Side-chain replacements in a nanobody against an AraC/XylS-type protein

The target is the HTH araC/xylS-type domain-containing protein of Opitutaceae bacterium TSB47: MDAFDHVAALGHCLAARVLLVLAERHKPRTAAKRQLGDATLHRVTDYIEAHLGEKITLAMLAREARLSPNHFSVLFKATLGVTPEQYVLRARLLRAKALIETGSYTVNQVAYMTGFSDHSHLTVQFKRQFGVPPRAYLPRIRTT

The starting binder is a nanobody, numbered sequentially rather than by an antibody scheme: EVQLVESGGGLVQAGGSLRLSCVASGIKLSELLLAWYRQPPGNERDWVATIDGIKPRYADSVKGRFTVSRDNAKNTLYLQMNSLEPEDTATYYCWDILRHIWGQGTLVTVSS

Predicted starting complex, target first:
């Protein structure tokens, strides 16, 4: 119901807000927010990054956004064009690649550290994303 | 360092077409989760399209008119924009949504 000024002002008799501000349709009166705000988005993505090795549920992410789970899912997808689950998977794979490239951990350790259920789960998803298995990113001899 | 550089913007008449490019450097395109955004003059940035794997997703306002694609050999993400309308006037950005890296933007102006 609210637009940019969610102070109740937009909940009252508004002359159409400046046309420039109200370039919306069929949602107009309800669709004040069609995306997560930048601060909320960063709060959610920071939470994801901080908890990649742990369980991340939709409810946890929605709580970070201060939204219901259903509303959060809709806005997250409208903001980024991917679901929260897909975002988490891609963030885990990126972290896993970085850990593998250090040479400090086994692939099994990396799977555990990045929230994959096991080595096989990581390997399947990693290969789909990067085109090669995790072992291909282990350092061999460093030339510095 | 990872960098994203957009190009292909310009002035076009309503009903026309443009193709935008986003060239990534410092990383393979397959390691990025890229989306197109646009910022109309005086407004906030709006999501336009995302490609995750081979299946793209589009904002309702551009569905059917815009097509996102990529060329891994050229490390480039494309946005084909057809049937352009004056409301499509904006600076278009590509964004790596995992690393929060934005390109510099390319201006598209659609005149009536």
């Amino acid at each position: 119901m609210d637009a940019f000024d969610h102070v109740a002002a937009l909940g009252h008799c508004l002359a159409a807000r400046v046309l420039l501000v109200l370039a919306e349709r069929h949602k107009p009166r309800t669709a004040a927010k069609r995306q997560l705000g930048d601060a909320t988005l960063h709060r959610v993505t920071d939470y994801i990054e901080a908890h990649l090795g742990e369980k991340i549920t939709l409810a946890m992410l929605a709580r970070e956004a201060r939204l219901s789970p259903n509303h959060f899912s809709v806005l997250f997808k409208a903001t980024l064009g991917v679901t929260p689950e897909q975002y988490v998977l891609r963030a885990r794979l990126l972290r896993a690649k970085a850990l593998i490239e250090t040479g400090s951990y086994t692939v099994n350790q990396v799977a555990y550290m990045t929230g994959f259920s096991d080595h096989s789960h990581l390997t399947v998803q990693f290969k789909r994303q990067f085109g090669v298995p995790p072992r291909a990113y282990l350092p061999r001899i460093r030339t510095t | 360092e990872v960098q994203l550089v957009e190009s292909g913007g310009g002035l076009v008449q309503a009903g026309g077409s443009l193709r935008l490019s986003c060239v990534a450097s410092g990383i393979k395109l397959s390691e990025l989760l890229l989306a197109w955004y646009r910022q109309p003059p005086g407004n906030e940035r709006d999501w336009v399209a995302t490609i995750d794997g081979i299946k793209p997703r589009y904002a309702d306002s551009v569905k059917g008119r815009f097509t996102v694609s990529r060329d891994n050999a050229k490390n480039t993400l494309y946005l084909q924009m057809n049937s352009l309308e004056p409301e499509d006037t904006a600076t278009y950005y590509c964004w790596d949504i995992l690393r929060h890296i934005w390109g510099q933007g390319t201006l598209v102006t659609v005149s009536s």

All structures and outcomes described here are computed predictions, not experimental measurements.

Were the binder to take on T50->R + R57->Y in CDR2, the predicted result would be a large loss of binding. Originally, T50 and R57 hydrogen-bond to the target backbone at L80 and G81, respectively. The mutant cannot be placed reliably, so its contacts offer no explanation, and the starting design remains the running best.

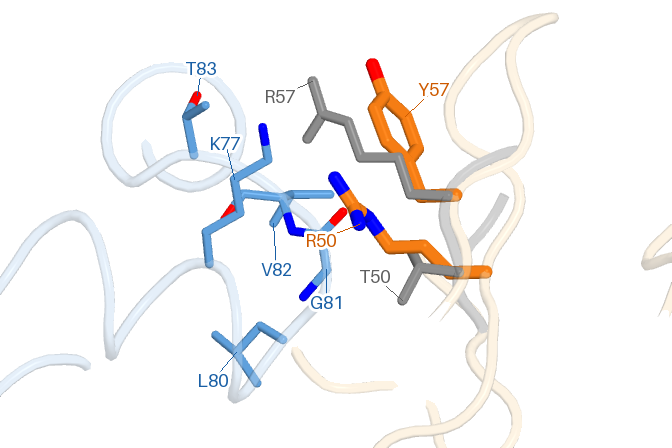
T50->R + R57->Y laid onto the earlier pose near target K77, L80 and G81, with old side chains gray, new ones orange and target residues blue. Here and below, any dashes link polar atoms that lie close in one sampled model; some don't hold up in repeat predictions, and the text doesn't count them.

For R57->N alone, the prediction is enhanced binding. Asparagine keeps the hydrogen bond to the backbone of target G81 but no longer holds a positive charge against target K77. Relief of that repulsion probably explains the gain, and the replacement is carried forward.

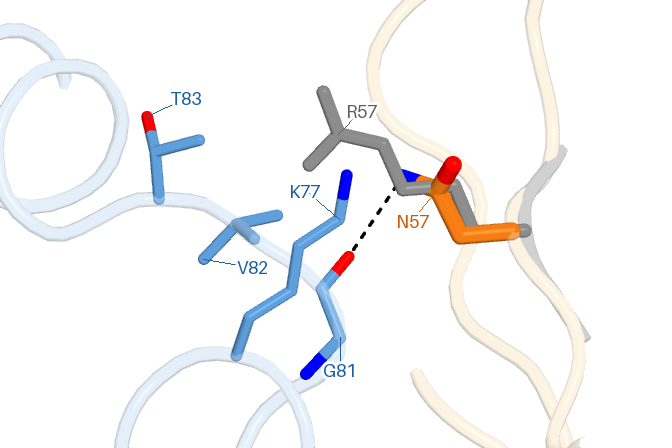
R57->N beside target K77 and G81.

With K55->D in CDR2, binding is expected to stay about level with the running best. Neither side chain makes a lasting contact with the target, which may be why reversing the charge matters little. The replacement is not kept.

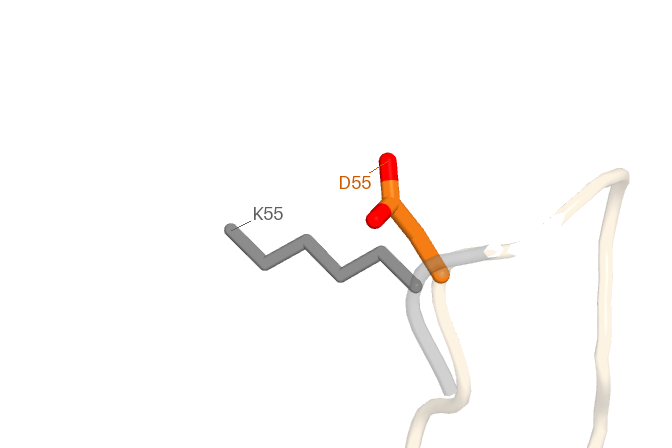
K55->D, with no target residue close enough to draw.

The set L33->W + I97->Y + L98->M is predicted to underperform the running best. In CDR1, tryptophan leaves target V82 and reaches L94, Q129 and F130. In CDR3, tyrosine trades target L80 for V82 and hydrogen-bonds to R90, while methionine keeps leucine's partners. Binder L32 loses its backbone bond to target R90, but no single replacement can be blamed.

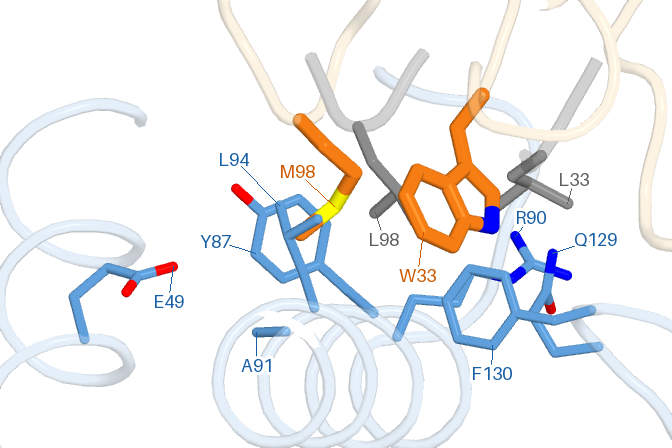
L98->M and L33->W among target Y87, R90, L94 and F130.

The binder bearing L33->F + I97->Y outperforms the running best in the prediction, and both replacements are kept. The pose shifts, with F33 leaving target V82 to lie against R90, L94, Q129 and F130. Binder Y97 covers target V82 and Y87 and hydrogen-bonds to R90. These aromatic contacts seem to outweigh the backbone bonds lost by binder S30 and L32. The previous mutant's deficit therefore appears to lie with its W33, its M98 or both.

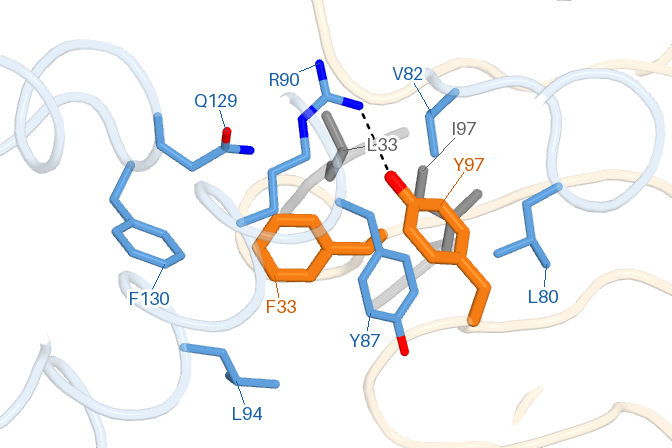
L33->F + I97->Y among target V82, Y87, R90 and F130.

Adopting F33->A + Y97->F + L98->K would bring a large loss of predicted binding. It removes the ring lying against target L94 and F130, deletes the hydroxyl available to target R90, and puts a charge where leucine meets target Y87, A91 and L94. Any of these could be costly, but the mutant has no dependable pose from which to judge.

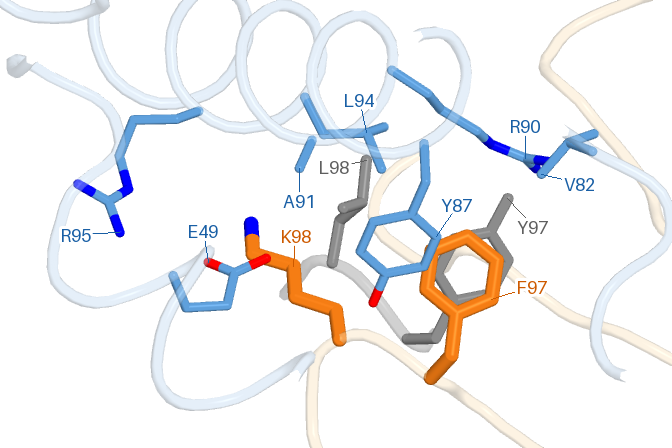
L98->K and Y97->F near target Y87, R90, A91 and L94.

For F33->W + D52->F + K55->D, the computed outcome is stronger binding, and this mutant becomes the running best. In a shifted pose, CDR2 position 52 gives up its salt bridge to target R90, and its new ring takes over the patch of target L94, Q129 and F130, also reaching L93. Binder W33 settles on target V82, Y87 and R90. Binder D55 now supplies the salt bridge and a hydrogen bond to target Q129, whose backbone pairs with that of binder I54. Target K97 loses its salt bridge with binder E31 but gains a bond to the S30 backbone. Since W33 and D55 appear earlier without benefit, the replacements probably depend on one another.

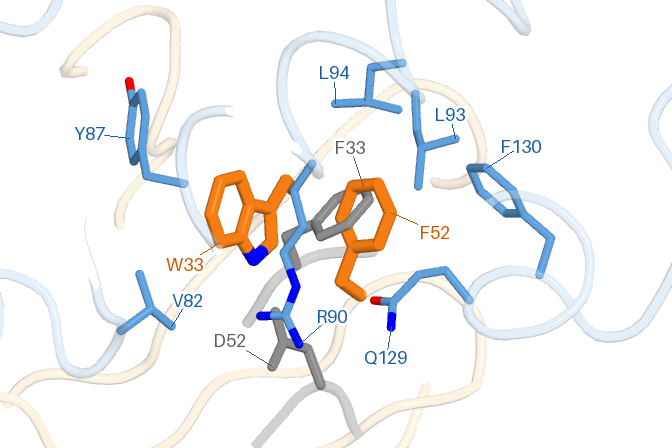
D52->F and F33->W among target V82, Y87, R90, L93 and F130.

Once L98->A + H100->K is introduced in CDR3, binding is expected to decrease. Alanine loses leucine's contacts with target Y87 and L94. Lysine gains a salt bridge to target D46, but lacks histidine's packing against target L41 and T45 and its hydrogen bond to H42. The new charge pair apparently cannot make up for the poorer fit.

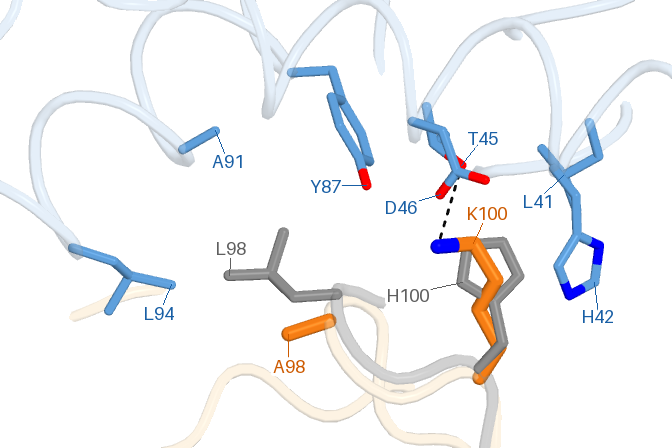
L98->A + H100->K near target H42, T45, D46 and L94.

Against the running best, I54->Y + N57->Q + Y97->G is predicted to fall far short. The pose shifts, and Y54 only grazes the target where isoleucine had a backbone bond to Q129. Binder Q57 loses asparagine's hydrogen bond to target R90. Glycine keeps the backbone bond to target Y87 but has no ring to cover L80 and Y87. With all three sites diminished, the cause may be shared.

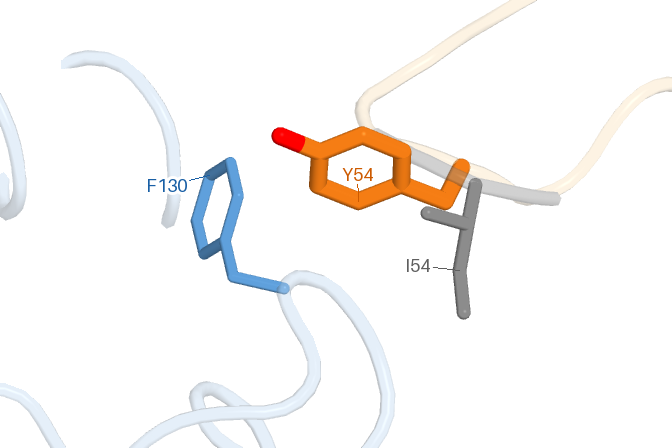
I54->Y near target F130, with the old binder laid onto the new pose.

The binder bearing I54->T + D55->E performs much like the running best in the model and is not adopted. Threonine preserves the backbone pairing with target Q129, while glutamate preserves the salt bridge to R90 and the hydrogen bond to Q129. Their lost packing against target Q129, F130 and G131 seems to matter less than these polar links.

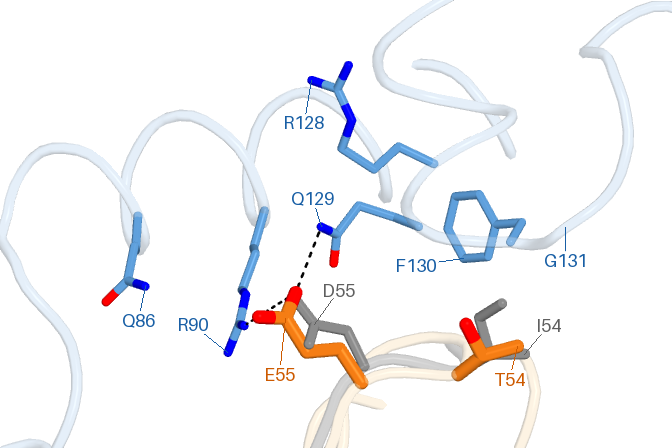
I54->T + D55->E beside target R90, Q129, F130 and G131.

Were the binder to acquire W33->F + Y97->L, predicted binding would drop sharply. Phenylalanine touches the same target residues as tryptophan, whereas leucine loses tyrosine's packing against target L80 and Y87 and its hydrogen bond to the L80 backbone. Binder S30 and W47 also lose hydrogen bonds. The contacts point toward position 97, although the smaller ring at 33 may contribute.

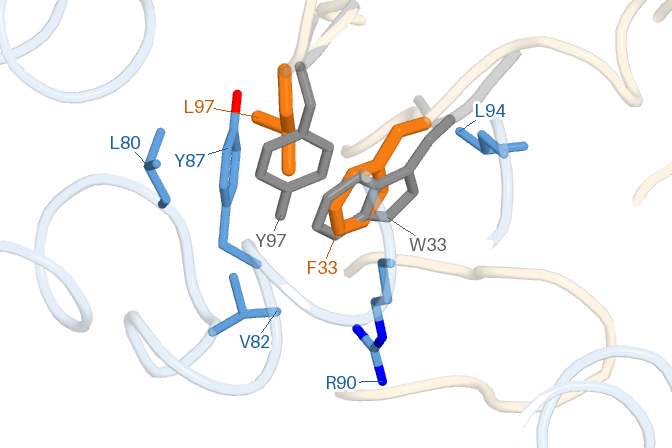
W33->F + Y97->L against target L80, V82, Y87 and R90.

For D55->Y + L98->Y + H100->Y, the prediction is greatly reduced binding. Binder Y98 finds new contacts with target E49 and A91 but leaves Y87, and Y100 loses target L41 and the hydrogen bond to H42. Uncharged Y55 merely brushes target R90 and Q129. Added aromatic bulk seems a poor substitute for the lost salt bridge and hydrogen bonds.

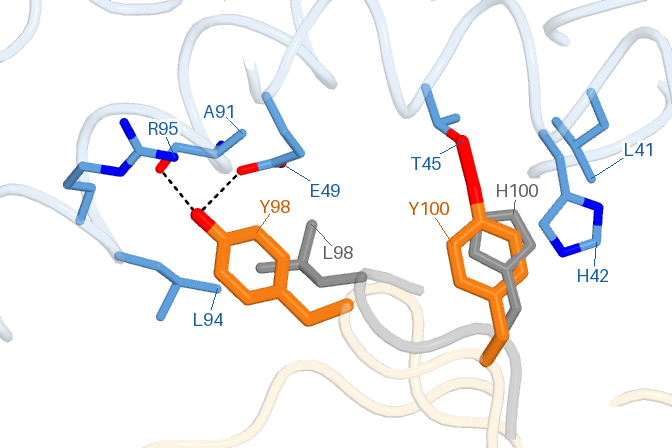
H100->Y and L98->Y near target H42, T45, E49 and A91.

With E31->L + L98->E + H100->L, binding is expected to fall well below the running best. Leucine at CDR1 position 31 removes a negative charge near target E101, but neither new leucine holds a contact, so histidine's hydrogen bonds vanish. Binder E98 retains only target L94. The pose shifts, and new packing by binder L32 apparently fails to compensate.

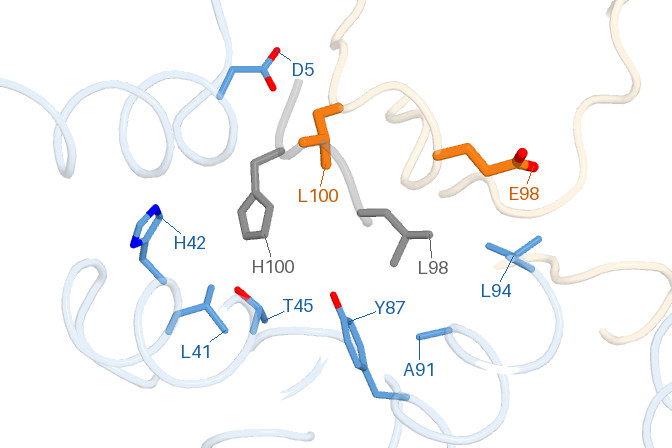
H100->L and L98->E near target H42, T45, Y87 and L94.

The single replacement I54->M is computed to roughly match the running best, which stays unchanged. Methionine keeps the backbone bond to target Q129 and the contact with G131 but loses F130. Binder D55 also loses its salt bridge to target R90, which suggests that this bridge is not indispensable.

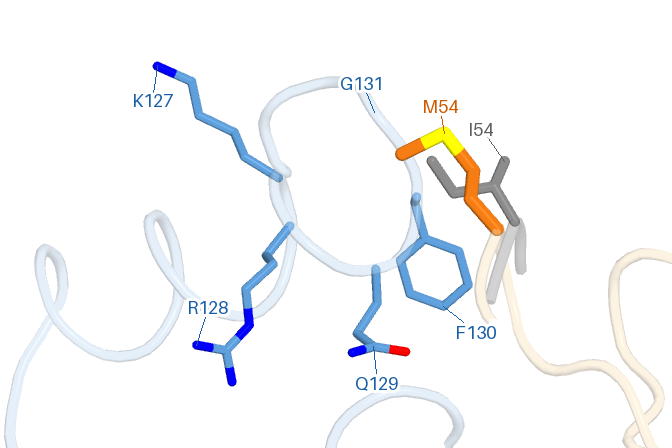
I54->M beside target Q129, F130 and G131.

The binder bearing S30->R + E31->N + Y97->I underperforms the running best in the prediction. In CDR1, R30 keeps the backbone bond to target K97, and N31 exchanges an unfavorable charge for a hydrogen bond to that lysine. Isoleucine, however, only rests against target Y87, without either of tyrosine's hydrogen bonds. That is the likeliest cost, though it is not tested alone.

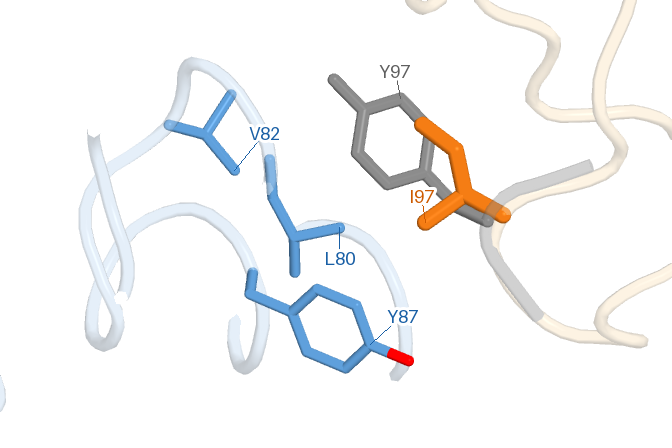
Y97->I beside target L80, V82 and Y87.

Taking on T50->I + I54->V + N57->R would weaken modelled binding. Binder I50 gains contact with target G81, and V54 keeps the backbone bond to target Q129. Arginine hydrogen-bonds to target Q86 but brings a positive charge near R90, asparagine's former partner. Repulsion is a plausible cause, as with the original arginine beside target K77.

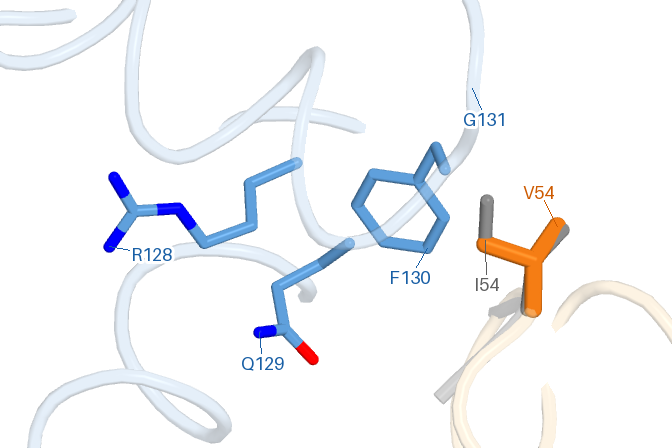
I54->V beside target Q129, F130 and G131.

For W33->Q + H100->E, the predicted outcome is much weaker binding. Glutamine keeps target R90 but loses V82 and Y87, and glutamate holds none of histidine's contacts with target L41, H42 and T45. The pose shifts and binder S30, R45 and W47 lose hydrogen bonds, consistent with two anchors loosening together.

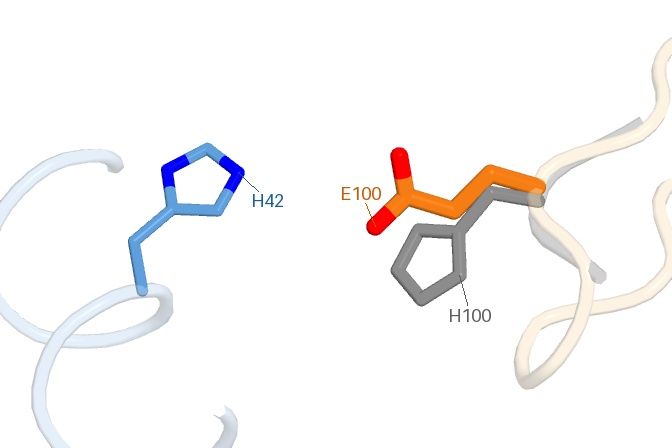
H100->E near target H42, with the old binder laid onto the new pose.

The best design overall, predicted to bind far better than the start, carries L33->W + D52->F + K55->D + R57->N + I97->Y: EVQLVESGGGLVQAGGSLRLSCVASGIKLSELWLAWYRQPPGNERDWVATIFGIDPNYADSVKGRFTVSRDNAKNTLYLQMNSLEPEDTATYYCWDYLRHIWGQGTLVTVSS

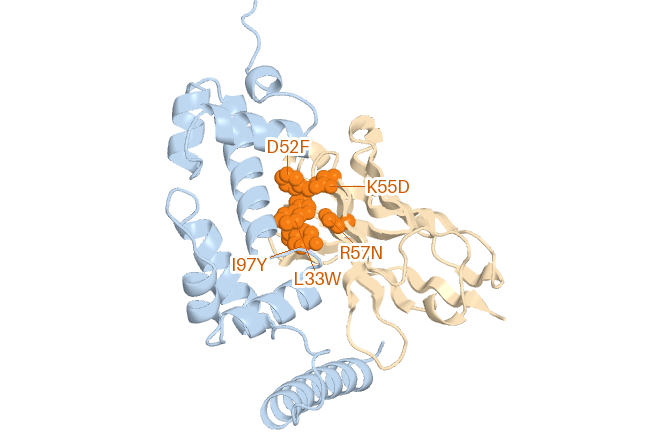
The final complex, with the target pale blue, the binder pale orange and side chains that differ from the start as orange spheres.

The predictions favor a binder that surrounds target R90 with aromatic rings and polar partners. Binder W33 and Y97 together cover target L80, V82 and Y87, while F52 covers target L93, L94 and F130. An acidic residue at 55 and a neutral asparagine at 57 suit R90 itself. Position 54 binds through its backbone and tolerates threonine or methionine. Leucine at 98 suits target Y87 and L94, and histidine at 100 both packs and hydrogen-bonds along the helix bearing target H42 and T45. Binder Y37, R45, W47 and W95 add contacts whose importance is untested.

The predictions disfavor arginine at 57, small side chains at 33, loss of the tyrosine at 97, and the replacements tried at 98 and 100, whether charged or neutral. Only the first of these is supported by a single replacement, so the others are best read as tendencies among combined changes.